# Recognition of an Alicyclobacillus thioesterase by a minibinder

The target is a thioesterase from Alicyclobacillus.

Target sequence: MTTKTQIEILVRSTEIDVNGHVNNAKYLEYLEWGREDWYEQLGLDYQTLKDMDIVTVVAHISADYKAEAIQNDRLRIITWLDSVRNTSMTMKQTINNQHDVVVLEATVVIVTVSASSHEKIRVPDQIRSLV

Starting minibinder sequence: DLPRFRRVLDSALAYLRRLAERVLGATVRAPVSIRRRDGVTTATVRLFREDDDGSDDDEAVAFLVVVLVRDPDDGTESVRVDLYFRFR

Predicted structure:
């Protein structure tokens, strides 16, 4: 079972490049915000994880840019945990517009490390139990 | 769509460069290689700390791969971006 979280971004003029579309780098930032929200909703924000001696490190992002977004679009960033390995986990994210058109699909691989030793550690049971 | 591929490549590289420079506290150099093979266009970028001495053993701090992908069923095209982070 996968708990999906979402945030909504209203595309403003400052997000738009000279072509009238959302600057493609902005989508990567939106994905970051979506993952931050996912952690927060689960009670596992940065400080909570650090108190447990855990830091998450993004190792890989794959993003498929499927459609453009323009000013005043309402983008929904949806985030969920797809799978967990020993010391890494895979999250999936989509960005949809207000018409449910998929703008971007992403897969993110995150490694868990000890905050004190910087060695890879087993993904904690608080996360592992979600899949 | 090669113009979209180029826009996405430029944007993803700018994002990755900004992140890498913020984390490292140093500028990076980012040589770009673009290859076309069997109708697939791929850009590969390896980021290096600029203050490395340029030796042949320099280790990349990040990688970017951008691929123009064509759906074989309906011929629509999309751009895939892969970013790999090796900071530290």
């Amino acid at each position: 079972m996968t708990t999906k979280t979402q945030i909504e971004i209203l595309v403003r003029s400052t997000e738009i490049d000279v072509n009238g579309h959302v600057n493609n780098a902005k989508y990567l930032e939106y994905l970051e915000w979506g993952r931050e929200d996912w952690y927060e909703q689960l009670g596992l924000d940065y400080q909570t994880l650090k108190d447990m001696d855990i830091v998450t490190v993004v190792a890989h992002i794959s993003a498929d840019y499927k459609a453009e977004a323009i000013q005043n679009d309402r983008l929904r960033i949806i985030t969920w945990l797809d799978s967990v390995r020993n010391t890494s986990m895979t999250m999936k994210q989509t960005i949809n517009n207000q018409h449910d058109v998929v703008v971007l699909e992403a897969t993110v691989v995150i490694v868990t490390v000890s905050a004190s030793s910087h060695e890879k550690i087993r993904v904690p049971d608080q996360i592992r139990s979600l899949v | 769509d090669l113009p979209r591929f180029r826009r996405v490549l430029d944007s993803a590289l700018a994002y990755l460069r900004r992140l890498a420079e913020r984390v490292l506290g140093a500028t990076v150099r980012a040589p770009v290689s673009i290859r076309r093979r069997d109708g697939v266009t791929t850009a590969t970028v390896r980021l290096f700390r600029e203050d490395d001495d340029g030796s042949d053993d320099d280790e990349a701090v990040a990688f970017l791969v951008v691929v123009l992908v064509r759906d074989p069923d309906d011929g629509t095209e999309s751009v895939r971006v892969d970013l790999y982070f090796r900071f530290r």

Every structure and change in binding described here is a computational prediction, not an experimental observation.

## The first helix and the pairing strand

The first design makes two substitutions in the binder's first helix, R7A and Y15Q, and is strongly disfavored by the calculation. In the starting complex, R7 forms a salt bridge with target E68 and Y15 rests against target L28. The variant cannot be placed reliably on the target, so its contacts are unknown. Losing the charge, the aromatic ring or both could be responsible. The starting design remains the running best.

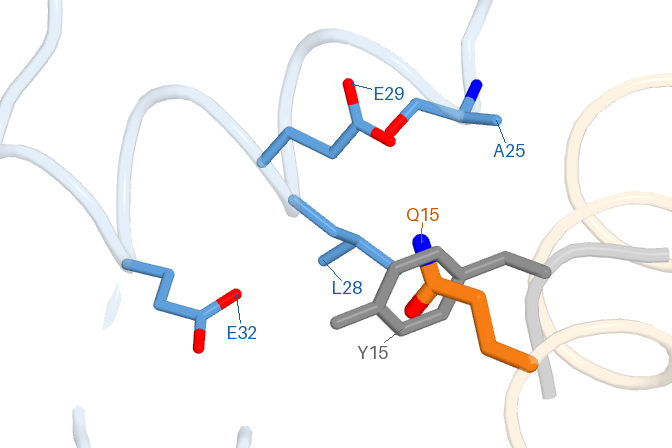
Y15Q beside target A25, L28, E29 and E32, with the old side chain in gray, the new one in orange and the target's residues in blue. Throughout, dashed lines are the polar contacts of just the one model drawn; some don't hold up in repeat predictions, and the text doesn't count them.

R80Y is neither favored nor disfavored, and it is not kept. The position lies on the binder's fourth strand, which pairs with a target strand through backbone hydrogen bonds. Tyrosine still lies against target D64 but cannot reproduce arginine's salt bridge to it. Elsewhere, binder R4 loses contacts with target Y65 and A67, while binder R7 reaches target H21 and binder R22 pairs with target E32. These gains and losses may cancel.

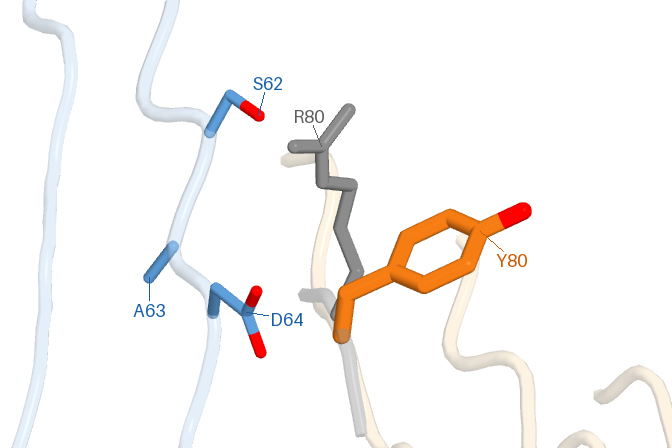
R80Y alongside target S62, A63 and D64.

The calculation favors F85L, which becomes the running best. Phenylalanine at this end of the strand touches target V58 and I61, whereas leucine keeps only the backbone hydrogen bond to target A59. That local loss does not explain the improvement. The smaller side chain may let the helix settle differently, since binder V8 now meets target N24 and binder R22 forms a salt bridge with target E32.

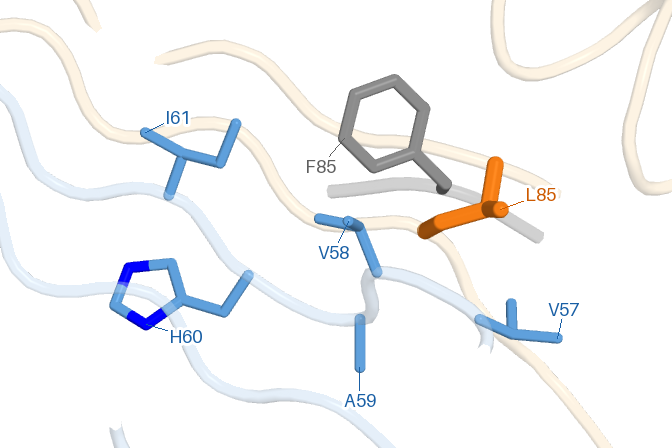
F85L next to the target strand from V57 to I61.

Adding Y15V and Y84S together gives a strongly disfavored design. Y15 spans target L28 and I61, while the shorter valine reaches only L28. On the strand, serine preserves the hydrogen bond that Y84 makes to target H60 but gives up its packing against that histidine. Both substitutions remove aromatic surface, and their effects cannot be separated here.

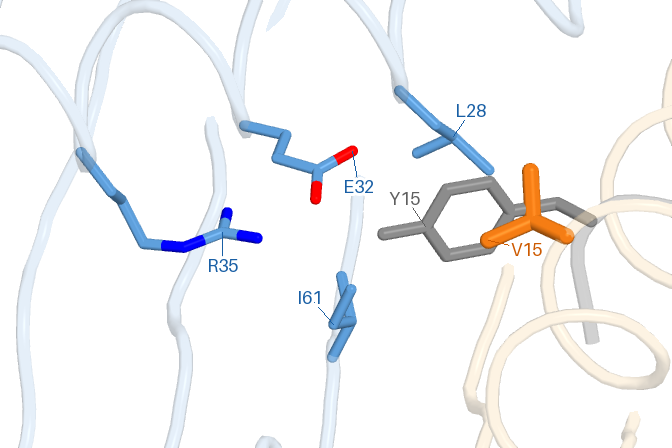
Y15V among target L28, E32, R35 and I61.

## The strand facing target H60 to Y65

D82S is disfavored relative to the running best, which still carries only F85L. The aspartate hydrogen-bonds to target H60 and S62 and sits closely against the latter. Serine merely grazes this stretch. It is polar too, but its hydroxyl probably lacks the reach and geometry that let a carboxylate engage both partners.

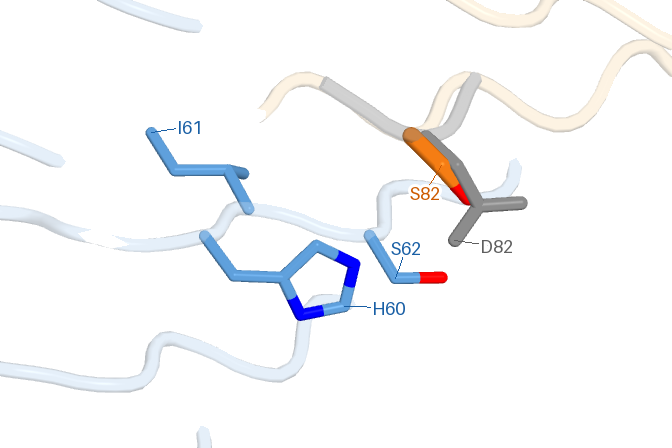
D82S opposite target H60, I61 and S62.

The calculation also disfavors R80I. In the running best, R80 hydrogen-bonds to target S62 as well as forming a salt bridge with target D64. Isoleucine stays against D64 but supplies neither polar interaction, although binder S78 picks up a hydrogen bond to that aspartate. Since tyrosine is tolerated in the starting design, charge alone is an unlikely explanation. The S62 bond, absent from that earlier background, or isoleucine's branched shape may make the difference.

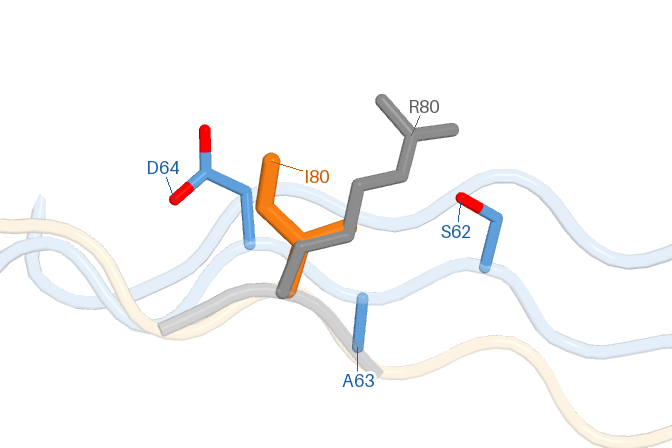
R80I near target S62, A63 and D64.

A design combining L19F with R80Q is heavily disfavored. L19, on the helix, lies against target V58, but the larger phenylalanine finds no lasting contact. Glutamine at 80 only brushes target A63 and D64, without arginine's hydrogen bond or salt bridge. Binder V23 also loses its packing with target V57. With helix and strand both disturbed, either substitution could account for the result.

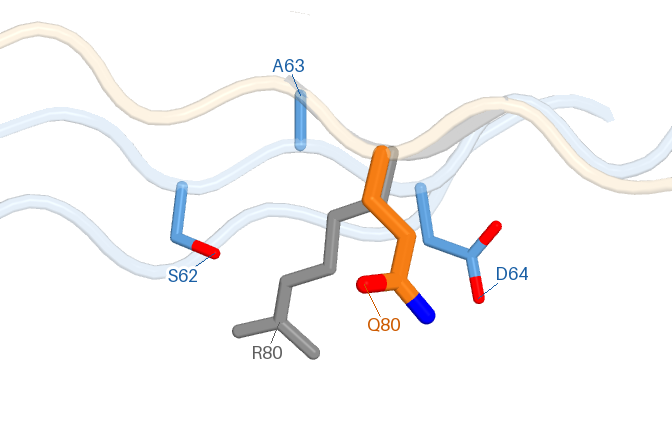
R80Q across from target S62, A63 and D64.

Y15R paired with R80K is strongly disfavored as well. No dependable binding arrangement emerges, so only the original contacts can guide interpretation. Arginine puts a charge where Y15 covers the nonpolar target residues L28 and I61, while lysine keeps the charge of R80 but changes its hydrogen-bonding geometry. The first is the more drastic change chemically, though this design does not isolate it.

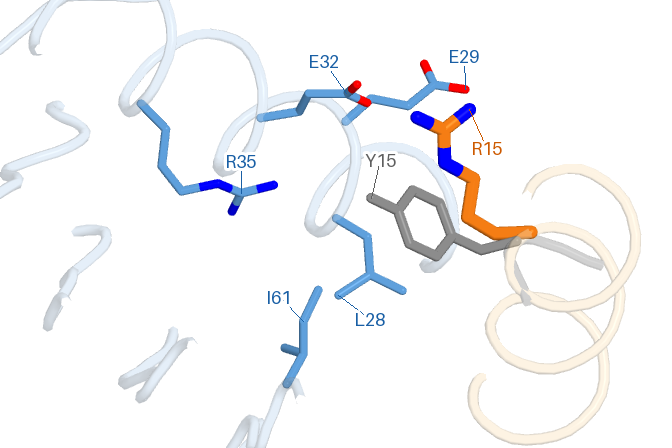
Y15R, with the variant laid onto the earlier design's pose, near target L28, E29, E32, R35 and I61.

With V81Y, the design is disfavored by a wide margin. Tyrosine retains valine's backbone hydrogen bond to target A63 and its contact with target Y65, and adds packing against A63. The helix, however, loses interactions: binder V8 with target N24, binder S11 with the backbone of target A25, and binder R22 with target E32. The bulky ring seems to gain local contact by unseating the helix.

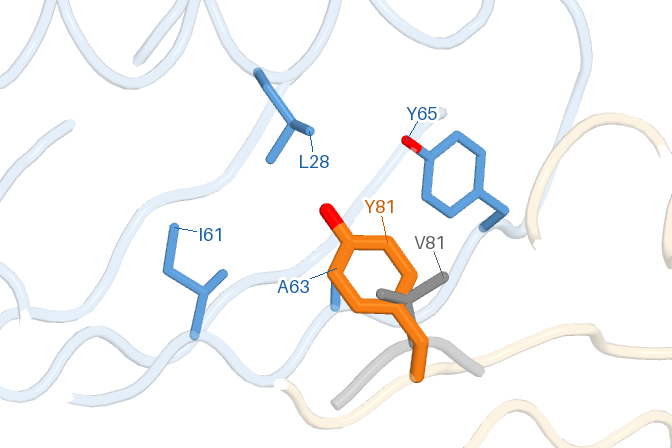
V81Y amid target L28, I61, A63 and Y65.

V79L is strongly favored by the calculation and joins F85L in the running best. Valine here contributes only a backbone hydrogen bond with target Y65. Leucine keeps that bond and, being a carbon longer, also settles against the tyrosine. Binder Y15 gains contact with target E29, while binder V23 loosens from target V57. The likely benefit is added nonpolar contact with the strand pairing left intact.

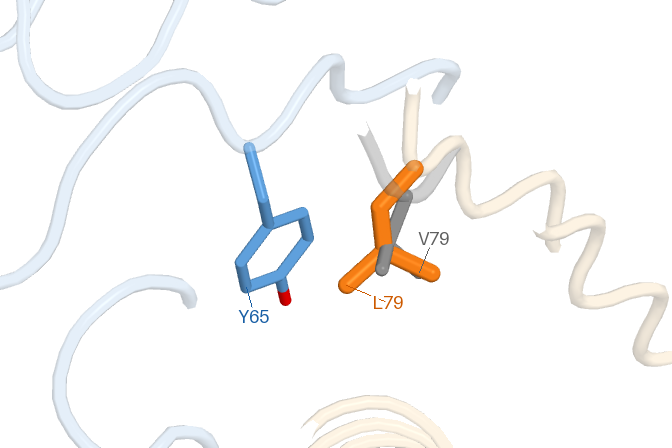
V79L beside target Y65.

The next design introduces P3S and V81A and is favored, so both are carried forward. Neither proline nor serine at position 3 makes a persistent contact with the target. Alanine at 81 holds the backbone bond to target A63 but no longer touches target Y65, and binder L83 now reaches target L28. A smaller residue at 81 may allow closer seating, consistent with the response to tyrosine there. An effect of P3S on the start of the helix cannot be excluded.

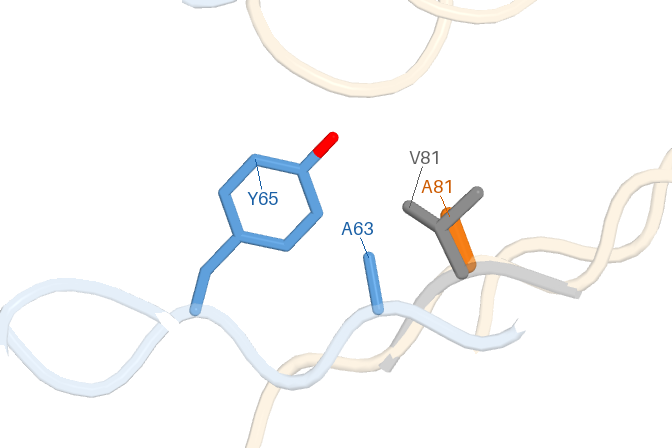
V81A next to target A63 and Y65.

## Contacts near target H60, V57 and N24

The calculation is essentially indifferent to Y84N, and tyrosine stays. In the running best, Y84 leans against target H60, and asparagine exchanges that packing for a hydrogen bond. Binder D82 makes the opposite exchange with the same histidine, while the backbone of binder L83 gains a hydrogen bond to it. Target H60 appears to accept different arrangements about equally well.

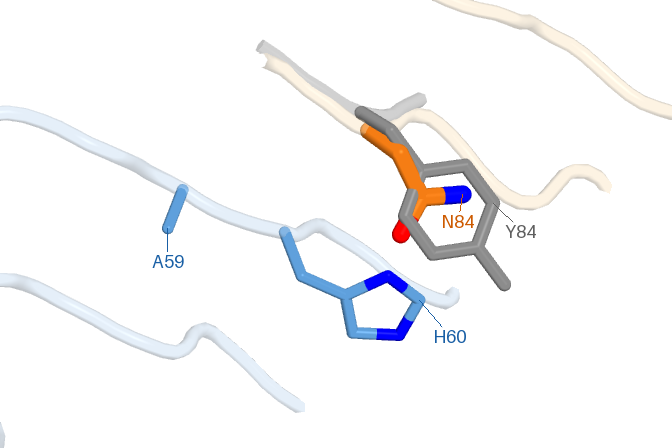
Y84N by target A59 and H60.

V23Y comes out about level with the running best and is not retained. Valine only skims target V57, whereas tyrosine lies across target V57 and V58 and hydrogen-bonds to the V58 backbone. Binder R18 also gains a salt bridge with target E32. The contacts do not explain why this larger interface brings no gain in predicted binding.

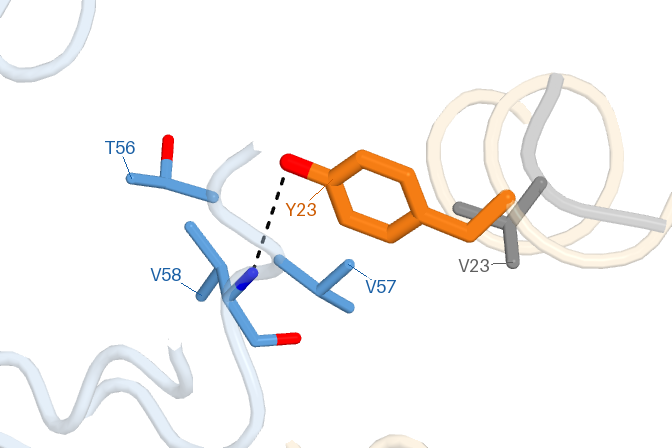
V23Y alongside target T56, V57 and V58.

S11G is likewise neither favored nor disfavored, leaving the running best unchanged. Serine nestles against target N24 and A25 and hydrogen-bonds to the A25 backbone. Glycine hardly reaches either, and binder R7 loses its salt bridge with target D17. These polar interactions may be worth little overall, perhaps because water can satisfy the same groups.

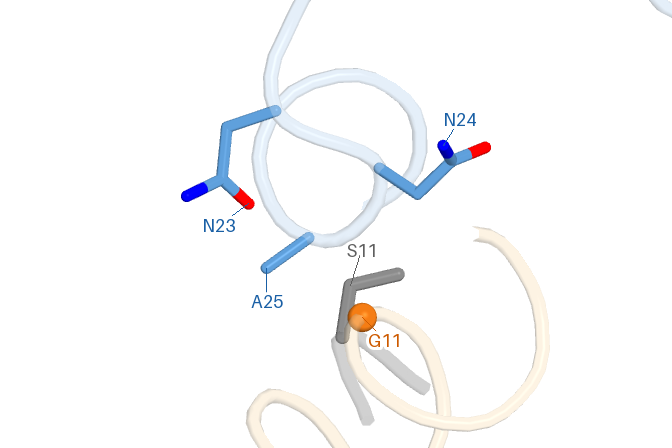
S11G facing target N23, N24 and A25.

## The nonpolar surfaces around target L28 and V57

The calculation strongly disfavors Y15R combined with A81F. In the running best, Y15 contacts target L28 and E29 and hydrogen-bonds to target E32, while A81 pairs through its backbone with target A63. The variant has no trustworthy docked structure. Every design that replaces Y15 fares much worse, but each also carries another substitution, and here the added bulk at 81 could be enough by itself.

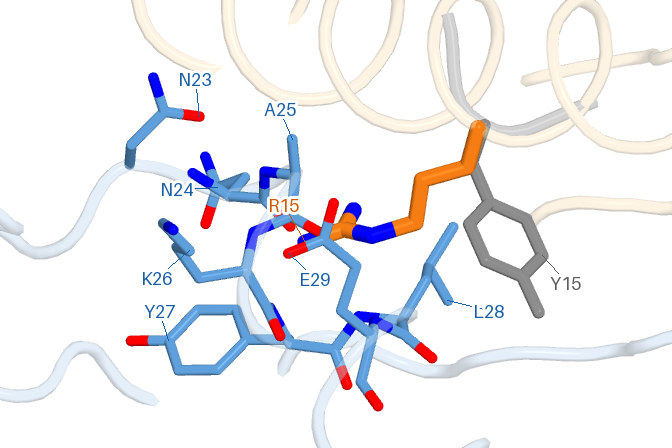
Y15R, with the variant superimposed on the earlier design's pose, beside target residues N23 to E29.

A81R alone is also strongly disfavored. Alanine makes its backbone bond to target A63 while demanding little room, but with arginine the binder finds no convincing placement. A long, charged side chain probably fits poorly near target L28, A63 and Y65. Together with the tyrosine and phenylalanine designs, this suggests a tight size limit at position 81.

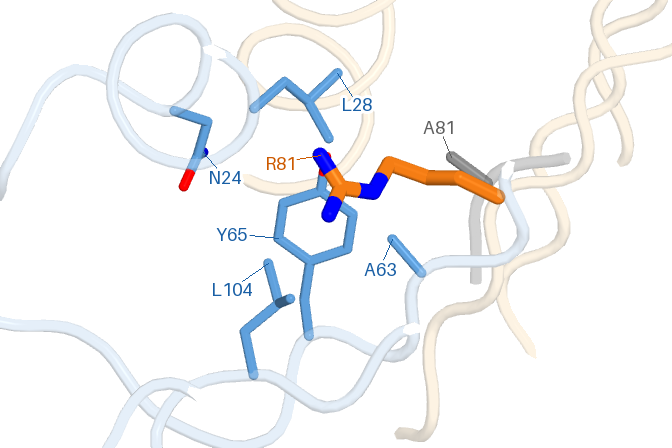
A81R, with the variant overlaid on the earlier design's pose, among target N24, L28, A63, Y65 and L104.

F87L makes no appreciable difference to the calculation, and phenylalanine is kept. From a loop beyond the pairing strand, F87 touches target V57, V113 and K120. Leucine keeps the V57 contact and meets target V111 in place of the others. This largely nonpolar patch seems able to accommodate either hydrophobic shape.

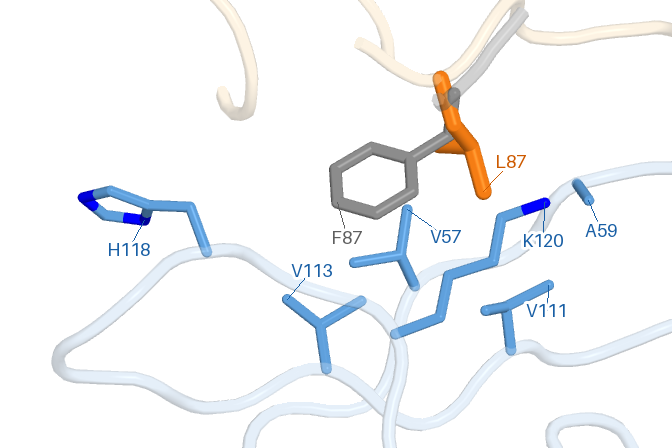
F87L near target V57, V111, V113 and K120.

L83W is disfavored and is not adopted. Leucine contacts target L28 and forms a backbone hydrogen bond with target I61. Tryptophan preserves both and adds packing against target I61 and A63. Yet the helix loses polar links: binder R7 to target D17, binder S11 to target A25, and binder Y15 to target E32. As with V81Y, a large ring on this face of the strand may shift the helix away from its partners.

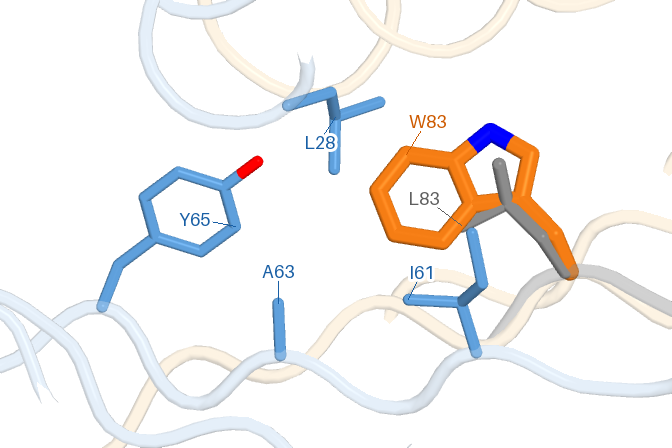
L83W among target L28, I61, A63 and Y65.

## The interface as a whole

The best design overall carries P3S, V79L, V81A and F85L. The calculation strongly favors it over the starting design and predicts its interface with confidence.

Final sequence: DLSRFRRVLDSALAYLRRLAERVLGATVRAPVSIRRRDGVTTATVRLFREDDDGSDDDEAVAFLVVVLVRDPDDGTESLRADLYLRFR

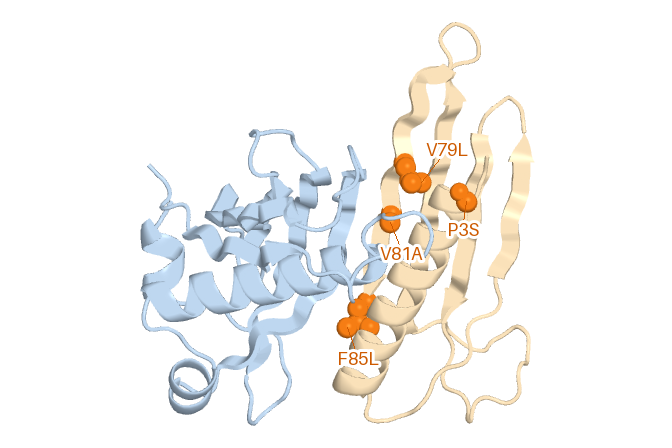
The whole final complex, with the target in pale blue, the binder in pale orange and the side chains that differ from the start as orange spheres.

The predictions favor a binder that pairs a strand with the target and lays a helix alongside it. Binder positions 79, 81, 83 and 85 make backbone hydrogen bonds to target Y65, A63, I61 and A59, respectively, and their side chains need to be the proper size. Leucine at 79, long enough to lie against target Y65, gives the clearest gain. Position 81 suits a small residue such as alanine, and leucine is preferred over tryptophan at 83 and over phenylalanine at 85.

On the strand's other face, the predictions favor keeping aspartate at 82 for target H60 and S62, and arginine over isoleucine at 80 for target S62 and D64. On the helix, they support retaining Y15 against target L28, although that evidence comes only from paired substitutions. The helix arginines complement target D17, E29, E32 and E68, but their individual contributions are untested. Binder positions 11, 23, 84 and 87 each tolerate an alternative without benefiting from it.

The changes to avoid, by these predictions, are bulky side chains at 81 and 83, shortening D82 to serine, and probably removing the ring at 15. Extra contact at a single position is a poor guide to predicted binding, especially when it costs the helix its own contacts with the target.